# A nanobody against an XRE family regulator

The starting design is a nanobody (VHH) whose three binding loops, CDR1, CDR2 and CDR3, rest against a largely helical face of an XRE family transcriptional regulator from Pseudomonadota.

Target sequence: MITGSQCRAARALVEISRSMLAKRAGVDLISIERFENITGSLVKREMQDVKRALEELGAVFIPENGAGHGVRLKFSNVAAERIAQLECEGGIVANDRVP

Starting design: QVQLVESGGGLVQAGGSLRLSCAASGRTDDILIMGWYRQAPGKQRELVAAIMNQRIRYYGDFVKGRFTISRGNAKNTVYLQMNSLSVEDTAVYYCAARDVTSRSLDPSNSGSYDYWGQGTQVTVSS

This is the structural model for those sequences.
């Protein structure tokens, strides 16, 4: 369902430790460490619980496609506002002067 | 055990601004969500703003872009910048927090916050 690399990336994006993820997901810390380091796997239920915990914290897992696969943070009220401002002002790449 | 201490409240004229601060102390390593609630006399406590990590923020409908929540560099402090204040914003403002073991991580769910501060009074005069 998700890879160890996606799990590590999601955890960095939502800014939690492996210990916090283990506590929230109810999955053993060592199992998460091995999963993220590609030296072990999680059983289906554990992977679902880890994925759910990361999604509760704002992670959105992107399935593999022509652009690759990964994880992103879902839009917040602030992020949506900034995206709308950039589109109204006509440029994304050059506008570091927009707060 | 976590203690939350609010500061920055006070008296301000309508149209003015205030910045509230909330500092968490104690066992703060597992705090995931911090936020602000307010309660005016005779009214129920309502969500003002909540922040989950540095990027995901929630606001009550009445905020209408006037307030901004942010988290400090130490991550144990949150701020509420309140602009364009009106008399309807007069209330006691409470800091609240949830840790990783909370039953719900939905920031809009006021019934699931684990820790509450004592509150700071904000009074907006006309």
């Amino acid at each position: 369902m998700i890879t160890g690399s996606q799990c590590r990336a999601a955890r960095a994006l939502v800014e939690i430790s492996r210990s916090m993820l283990a506590k929230r997901a109810g999955v053993d810390l060592i199992s998460i460490e091995r999963f993220e380091n590609i030296t072990g796997s999680l059983v289906k239920r554990e992977m679902q619980d880890v994925k759910r915990a990361l999604e509760e914290l704002g992670a959105v897992f992107i399935p593999e496609n022509g652009a690759g696969h990964g994880v992103r943070l879902k839009f917040s009220n602030v992020a949506a506002e900034r995206i709308a401002q950039l589109e109204c002002e006509g440029g994304i790449v050059a506008n570091d002067r927009v707060p | 055990q976590v203690q939350l201490v609010e500061s920055g409240g006070g008296l301000v004229q309508a149209g003015g601004s205030l910045r509230l601060s909330c500092a968490a102390s104690g066992r703060t390593d597992d705090i995931l969500i911090m936020g602000w609630y307010r309660q005016a006399p005779g009214k129920q406590r309502e969500l003002v703003a909540a922040i989950m990590n540095q990027r995901i923020r929630y606001y009550g409908d009445f905020v209408k872009g006037r307030f901004t929540i942010s988290r400090g560099n130490a991550k144990n402090t949150v701020y509420l910048q309140m602009n364009s204040l009106s008399v309807e914003d007069t209330a006691v403002y409470y800091c609240a927090a949830r840790d990783v073991t909370s039953r719900s991580l939905d920031p809009s769910n006021s019934g699931s916050y684990d820790y509450w501060g004592q509150g700071t009074q904000v009074t907006v005069s006309s």

Every structure and binding effect here is computed, not measured. Numbering is sequential along each chain and follows no antibody scheme.

In CDR1, Asp30 forms a salt bridge with target Lys23, and Leu32 lies against target Met20 and Leu57. CDR2, from Met52 to Ile56, covers target Glu15, Leu57, Gly58 and Leu73. In CDR3, Val100 sits among target Met20, Lys23 and Arg24, while Leu105 meets target Arg24, Glu56 and Leu57. The backbones of binder Val100 and Ser102 both hydrogen-bond to that arginine. This design is the first baseline, the best so far, from which each new design is made and against which it is judged.

## CDR3 and the helix carrying target Arg24

The first design combines Asp30→Ser, Met52→Leu and Val100→Pro, and it is strongly disfavored by the calculation. No reliable pose emerges, so any explanation rests on the old contacts. Serine lacks the charge that pairs Asp30 with target Lys23, leucine reshapes a contact with target Leu57, and proline constrains a backbone that bonds to target Arg24.

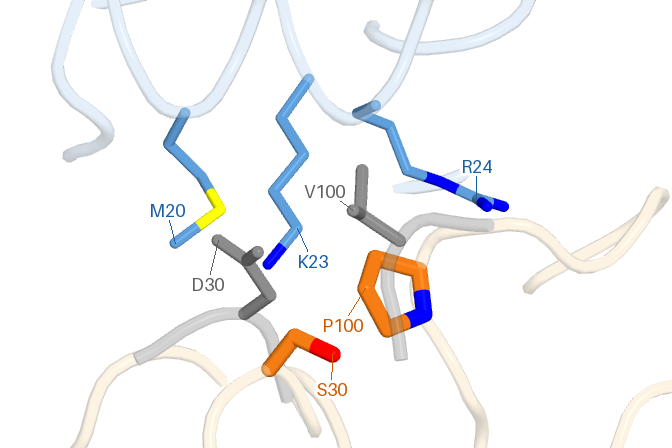
Val100→Pro and Asp30→Ser beside target Met20, Lys23 and Arg24, with old side chains gray, new ones orange and target residues blue. In every panel, a dashed line is a polar contact in that particular model; only those that persist from model to model count as bonds in the text.

Val100→Gln, Ser102→Glu and Arg103→Tyr, all in CDR3, are also heavily disfavored. In the baseline all three positions touch target Arg24, though Arg103 only grazes it. A glutamate near an arginine looks attractive, but Ser102 bonds through its backbone, so a new side chain need not point toward the charge. The binder cannot be placed with confidence.

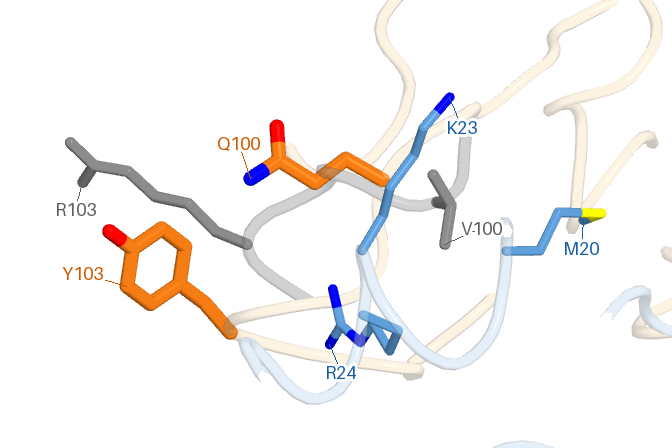
Val100→Gln and Arg103→Tyr, overlaid on the earlier pose, near target Met20, Lys23 and Arg24.

Next come Arg55→Tyr, Arg98→Ile and Val100→Ile, which the calculation favors. In a shifted pose, Ile100 keeps the backbone bond and the packing against target Met20 and Arg24, and it reaches target Leu57 in place of Lys23. Position 55 leaves target Leu73 to brush Glu15, binder Ile56 loses target Gly58, and position 98 has no lasting contact before or after. Isoleucine's extra carbon may improve the fit, and shedding two positive charges may help near a basic helix, but the effects cannot be separated. All three replacements enter the baseline.

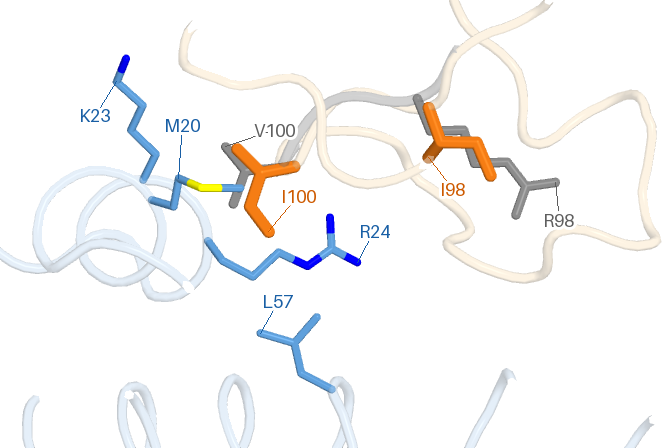
Val100→Ile and Arg98→Ile with target Met20, Lys23, Arg24 and Leu57, the old binder overlaid on the new pose.

The calculation is about indifferent to Gln54→Glu with Leu105→Val, so neither is kept. As the pose shifts, position 54 gives up a faint contact with target Glu15. The shorter valine still meets target Glu56 and Leu57 but no longer Arg24, suggesting that a smaller hydrophobic residue can serve here.

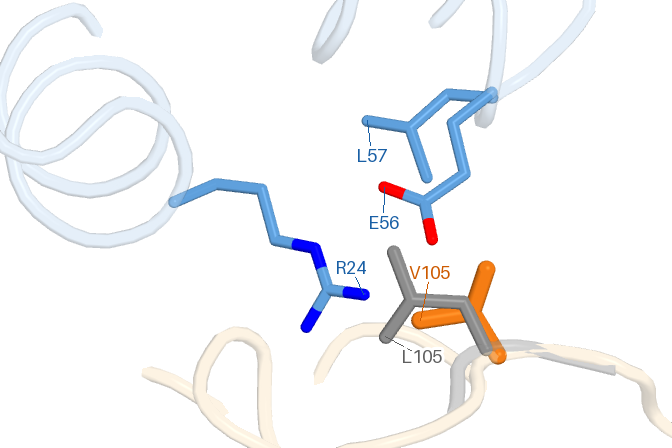
Leu105→Val with target Arg24, Glu56 and Leu57, the old binder overlaid on the new pose.

Two acidic replacements, Ile100→Glu and Ser102→Asp, are strongly disfavored and yield no dependable pose. Although target Lys23 and Arg24 are close, Ile100 lies against target Met20 and Leu57 as well. Burying a carboxylate there probably costs more than the nearby positive charges repay.

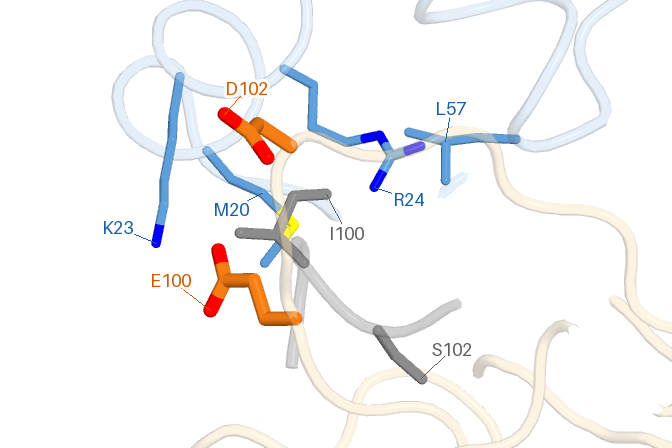
Ile100→Glu and Ser102→Asp beside target Met20, Lys23, Arg24 and Leu57.

Pairing Arg27→Asp with Ile100→Phe gives a design that the calculation disfavors. Position 27, in CDR1, has no stable contact in either form. Phe100 retains target Met20 and the backbone bond, but packs against target Lys23 instead of Arg24 and Leu57. The binder moves, letting Gln54 hydrogen-bond to target Glu15 and Ile56 regain target Gly58. Despite these gains, the flat ring may suit the site less well than a branched chain.

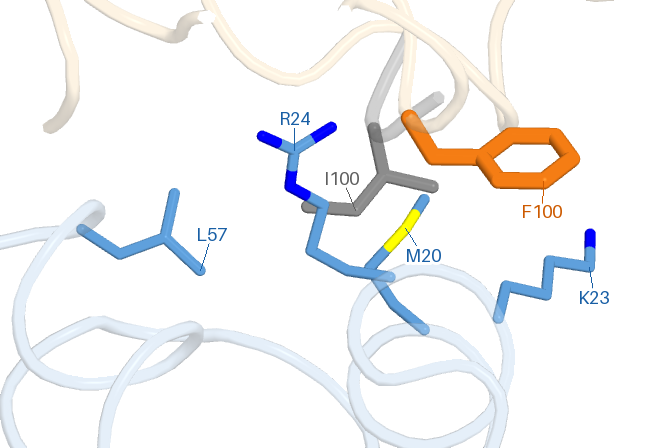
Ile100→Phe among target Met20, Lys23, Arg24 and Leu57.

## CDR2 beside target Val14 and Glu15

Asn53→Gly together with Arg57→Thr is favored by the calculation. Neither new residue does much directly: glycine only skims target Glu15, where asparagine was packed, and position 57 still lacks a persistent partner. The gains appear in their neighbors as the pose shifts. The backbones of Gln54 and Tyr55 now bond to target Glu15, and Ile56 reaches target Val14, although Leu32 loses target Met20. Glycine's conformational freedom may let the loop settle closer. Both replacements are carried forward.

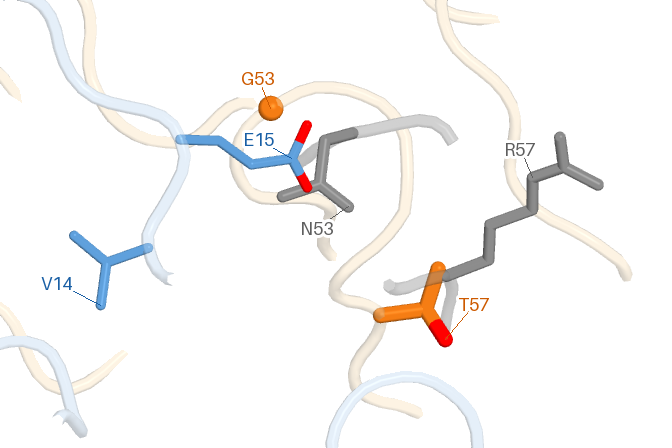
Asn53→Gly and Arg57→Thr with target Val14 and Glu15.

On this baseline, Tyr55→Lys, Ile56→Tyr and Ile100→Glu are sharply disfavored. No trustworthy pose is available to show why. Tyrosine may be too bulky where Ile56 fits against target Val14 and Leu73, and glutamate again puts a charge at the position facing target Met20.

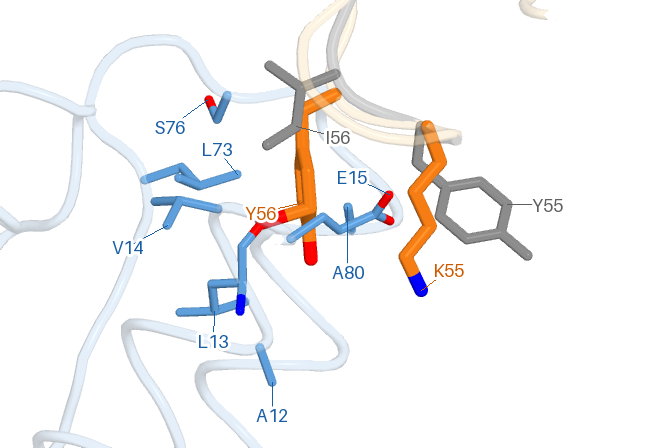
Ile56→Tyr and Tyr55→Lys amid target residues including Val14, Glu15 and Leu73.

The calculation also strongly disfavors Ile31→Val, Gly53→Tyr and Tyr55→Lys. Position 31 stays at the fringe of target Met20. Tyr53 gains packing against target Glu15, but Lys55 hardly touches that glutamate despite its opposite charge, and the backbone bond from position 55 disappears. Farther off, Ile100 loses target Lys23 and Leu105 loses target Glu56. Remodeling this turn plausibly unsettles both loops.

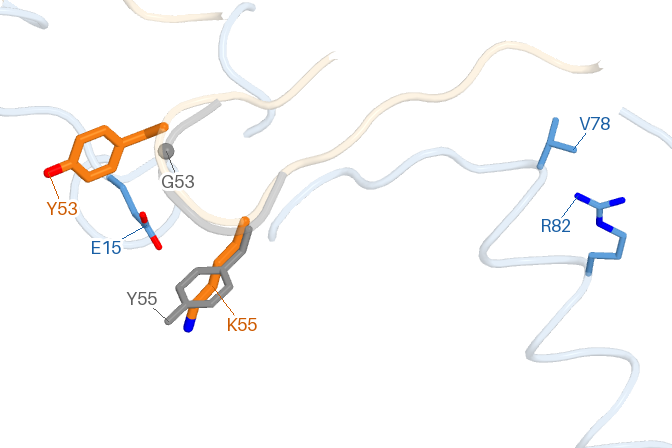
Tyr55→Lys and Gly53→Tyr near target Glu15, Val78 and Arg82.

## The surface around target Met20 and Leu57

Asp29→Phe with Ile100→Met is disfavored by a wide margin. Position 29 makes only a glancing contact with target Met20 either way. In the shifted pose, binder Met100 keeps its contacts with target Met20 and Arg24 but loses Lys23. Flexible methionine may fill the site less snugly, or the new ring in CDR1 may be left exposed.

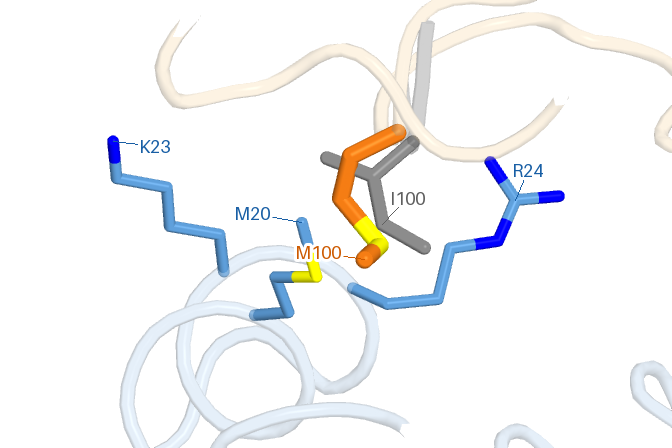
Ile100→Met with target Met20, Lys23 and Arg24, the old binder overlaid on the new pose.

A design carrying Ile56→Asp and Ile100→Trp is strongly disfavored, and its placement is uncertain. It alters two hydrophobic contacts at once. Aspartate is likely a poor partner for target Val14 and Leu73, while tryptophan may overfill the space beside target Met20, Lys23 and Arg24.

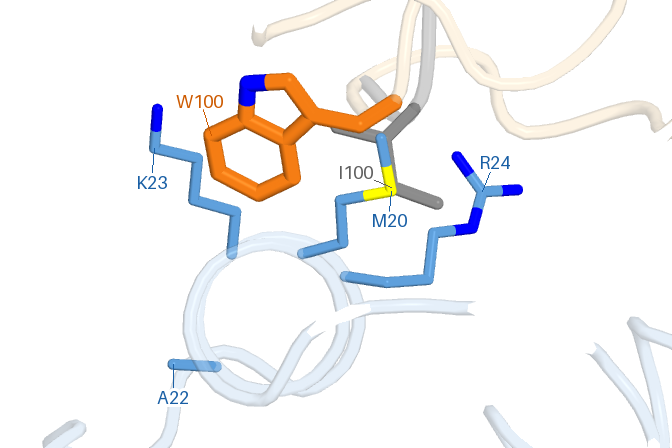
Ile100→Trp, overlaid on the earlier pose, with target Met20, Ala22, Lys23 and Arg24.

Ile31→Met and Leu105→His are heavily disfavored by the calculation. Position 31 remains marginal. His105 keeps leucine's packing against target Glu56 and Leu57, and it hydrogen-bonds to target Arg24 and the Glu56 backbone. Binder Leu32 and Met52 even gain contacts with target Met20 and Leu57, respectively. These contacts do not explain the result, though stripping water from a polar ring can cost more than its new bonds return.

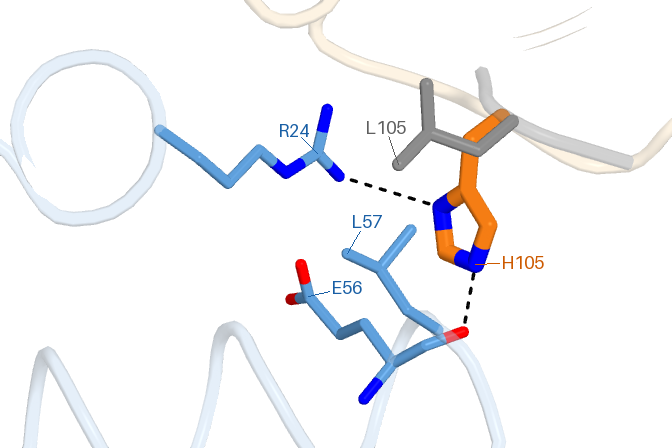
Leu105→His beside target Arg24, Glu56 and Leu57.

The combination of Ile31→Leu, Met52→Glu and Tyr55→Phe is disfavored. Leu31 still just brushes target Met20, and Phe55 preserves tyrosine's contacts with target Glu15. The clearer change is at position 52, where methionine's packing against target Val14 gives way to loose contact with target Val14, Glu15 and Leu57. An acid may be unwelcome among two hydrophobic residues and another acid. Ile100 also loses target Lys23.

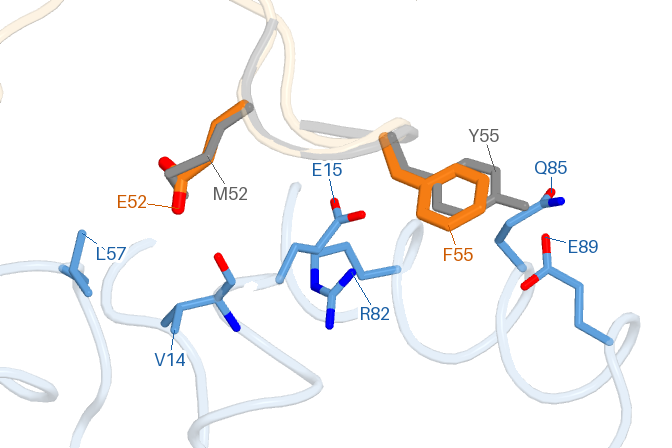
Tyr55→Phe and Met52→Glu near target Val14, Glu15 and Leu57, the old binder overlaid on the new pose.

With Ile31→Arg, Ile100→Val and Thr101→Ser, the design is strongly disfavored. Valine retains isoleucine's partners, and positions 31 and 101 keep their faint contacts with target Met20 and Arg24. The only evident loss is between binder Leu105 and target Glu56, which leaves so large a drop mostly unexplained.

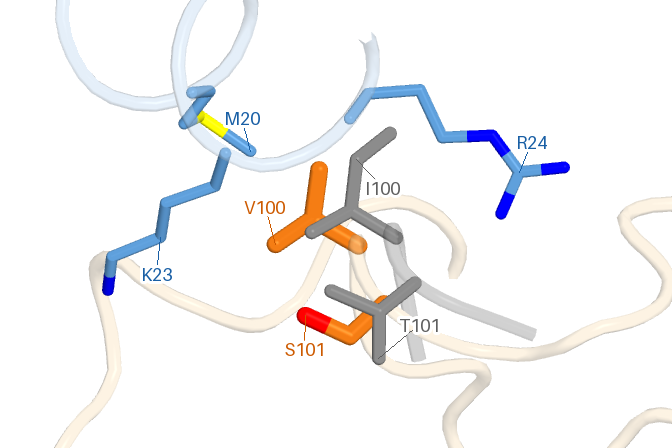
Ile100→Val and Thr101→Ser beside target Met20, Lys23 and Arg24.

The calculation strongly disfavors Leu32→Arg with Tyr55→Phe. Phe55 again holds its contacts with target Glu15. Arg32 abandons target Leu57 to lie against target Ile16 and bond to the backbone of target Val14 and Glu15. Binder Met52 picks up target Leu57, but CDR3 loses packing against target Lys23 and Glu56. The new polar contacts appear to be a poor exchange for leucine's hydrophobic fit.

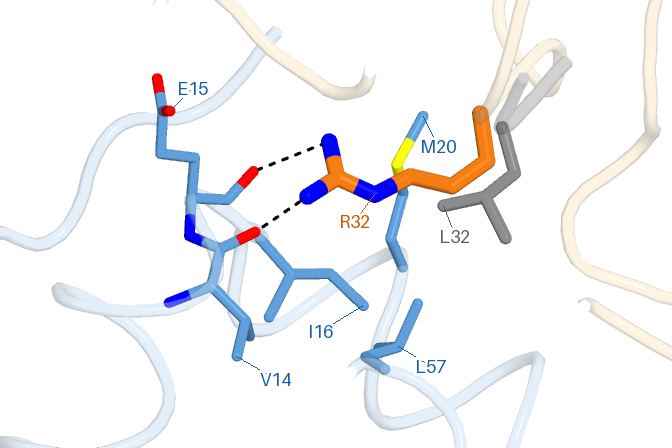
Leu32→Arg among target Val14, Glu15, Ile16, Met20 and Leu57.

## CDR2 and the edges of the site

Met52→Gln with Tyr58→Phe is favored by the calculation and becomes the baseline. Where methionine simply rests against target Val14, glutamine hydrogen-bonds to the backbone of both target Val14 and Leu57. Its neutral amide can donate hydrogen bonds, which may explain the contrast with the earlier glutamate design. Phe58, lacking tyrosine's hydroxyl, makes a new contact with target Phe75, and binder Ile56 joins it there. Either replacement, or both, could account for the gain.

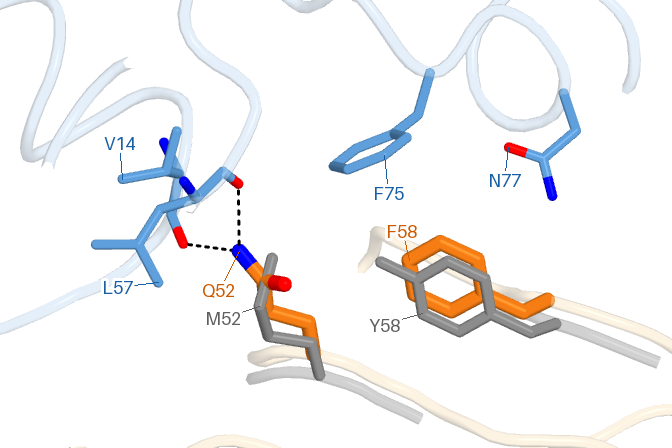
Met52→Gln and Tyr58→Phe with target Val14, Leu57, Phe75 and Asn77.

Tyr55→Phe, Ile100→Phe and Leu105→Asp together are greatly disfavored, with no credible pose. Since Phe55 preserves the contacts with target Glu15 in earlier designs, suspicion falls on CDR3. There a ring replaces the branched chain beside target Met20, and an acid replaces the leucine lying against target Glu56 and Leu57.

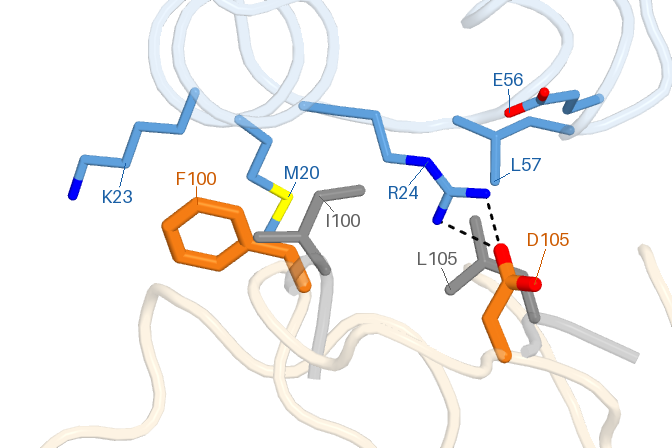
Ile100→Phe and Leu105→Asp with target Met20, Lys23, Arg24, Glu56 and Leu57.

The calculation disfavors Thr57→Leu with Thr101→Ser. In the current baseline, Thr57 bonds to target Asn77 through both backbone and side chain, whereas leucine merely grazes target Phe75. Position 101 keeps its light contacts with target Lys23 and Arg24. Tyr55 gains target Leu73 but loses its backbone bond to target Glu15, and Ile56 parts from target Val14 and Leu73. This wider disturbance of CDR2 may be what matters.

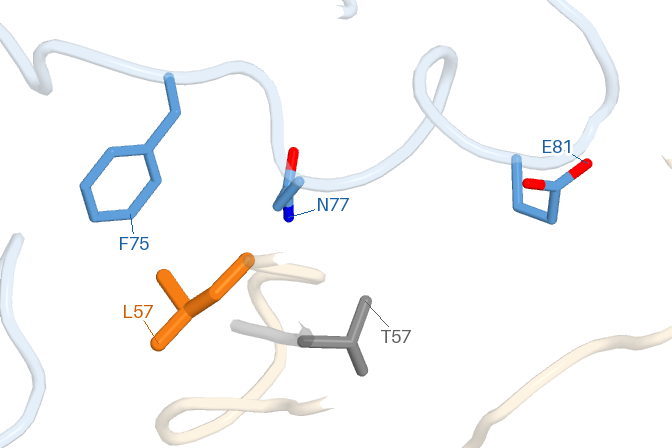
Thr57→Leu near target Phe75, Asn77 and Glu81.

Tyr55→Phe with Thr57→Asn is neither clearly favored nor disfavored, and the baseline stands. Phe55 maintains the packing and backbone bond to target Glu15, so the tyrosine hydroxyl seems dispensable. Asn57 has no lasting contact, which suggests that the bonds to target Asn77 are not essential either.

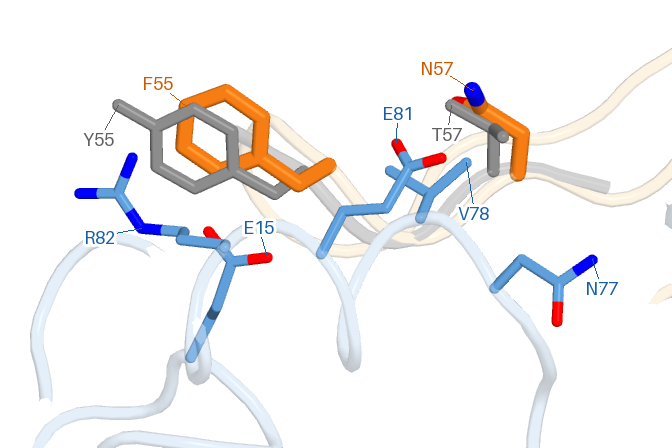
Tyr55→Phe and Thr57→Asn amid target residues including Glu15 and Asn77.

## The whole interface

The best design overall carries Met52→Gln, Asn53→Gly, Arg55→Tyr, Arg57→Thr, Tyr58→Phe, Arg98→Ile and Val100→Ile. The calculation strongly favors it over the start and models its interface with confidence.

Final design: QVQLVESGGGLVQAGGSLRLSCAASGRTDDILIMGWYRQAPGKQRELVAAIQGQYITFYGDFVKGRFTISRGNAKNTVYLQMNSLSVEDTAVYYCAAIDITSRSLDPSNSGSYDYWGQGTQVTVSS

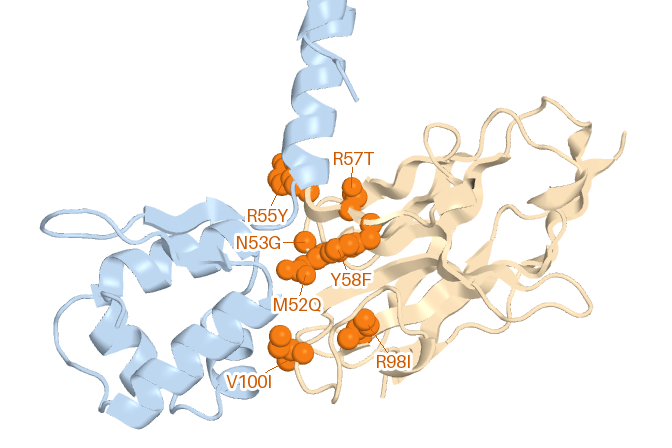
The final complex, with the target pale blue, the binder pale orange and side chains that differ from the start as orange spheres.

Because the replacements come in groups, preferences at single positions remain inferences. In CDR3, the predictions favor branched hydrophobic side chains: isoleucine at 100 against target Met20, Lys23 and Arg24, and leucine or perhaps valine at 105 against target Glu56 and Leu57. The backbones at 100 and 102 hold target Arg24. In CDR1, the favored designs retain Asp30 opposite target Lys23 and Leu32 on target Leu57.

In CDR2, they favor a neutral amide at 52 to bond with the target backbone, and glycine at 53 beside the backbone bonds from 54 and 55 to target Glu15. Either tyrosine or phenylalanine suits 55, and a small polar residue suits 57. Hydrophobic Ile56 and Phe58 together cover target Val14, Leu73 and Phe75.

The predictions weigh against designs with charges at 32, 52, 55, 56, 100, 102 or 105, with rings or methionine at 100, or with histidine at 105. Although this face of the target carries several charged residues, it is predicted to reward close hydrophobic fit and backbone hydrogen bonds more than added opposite charges.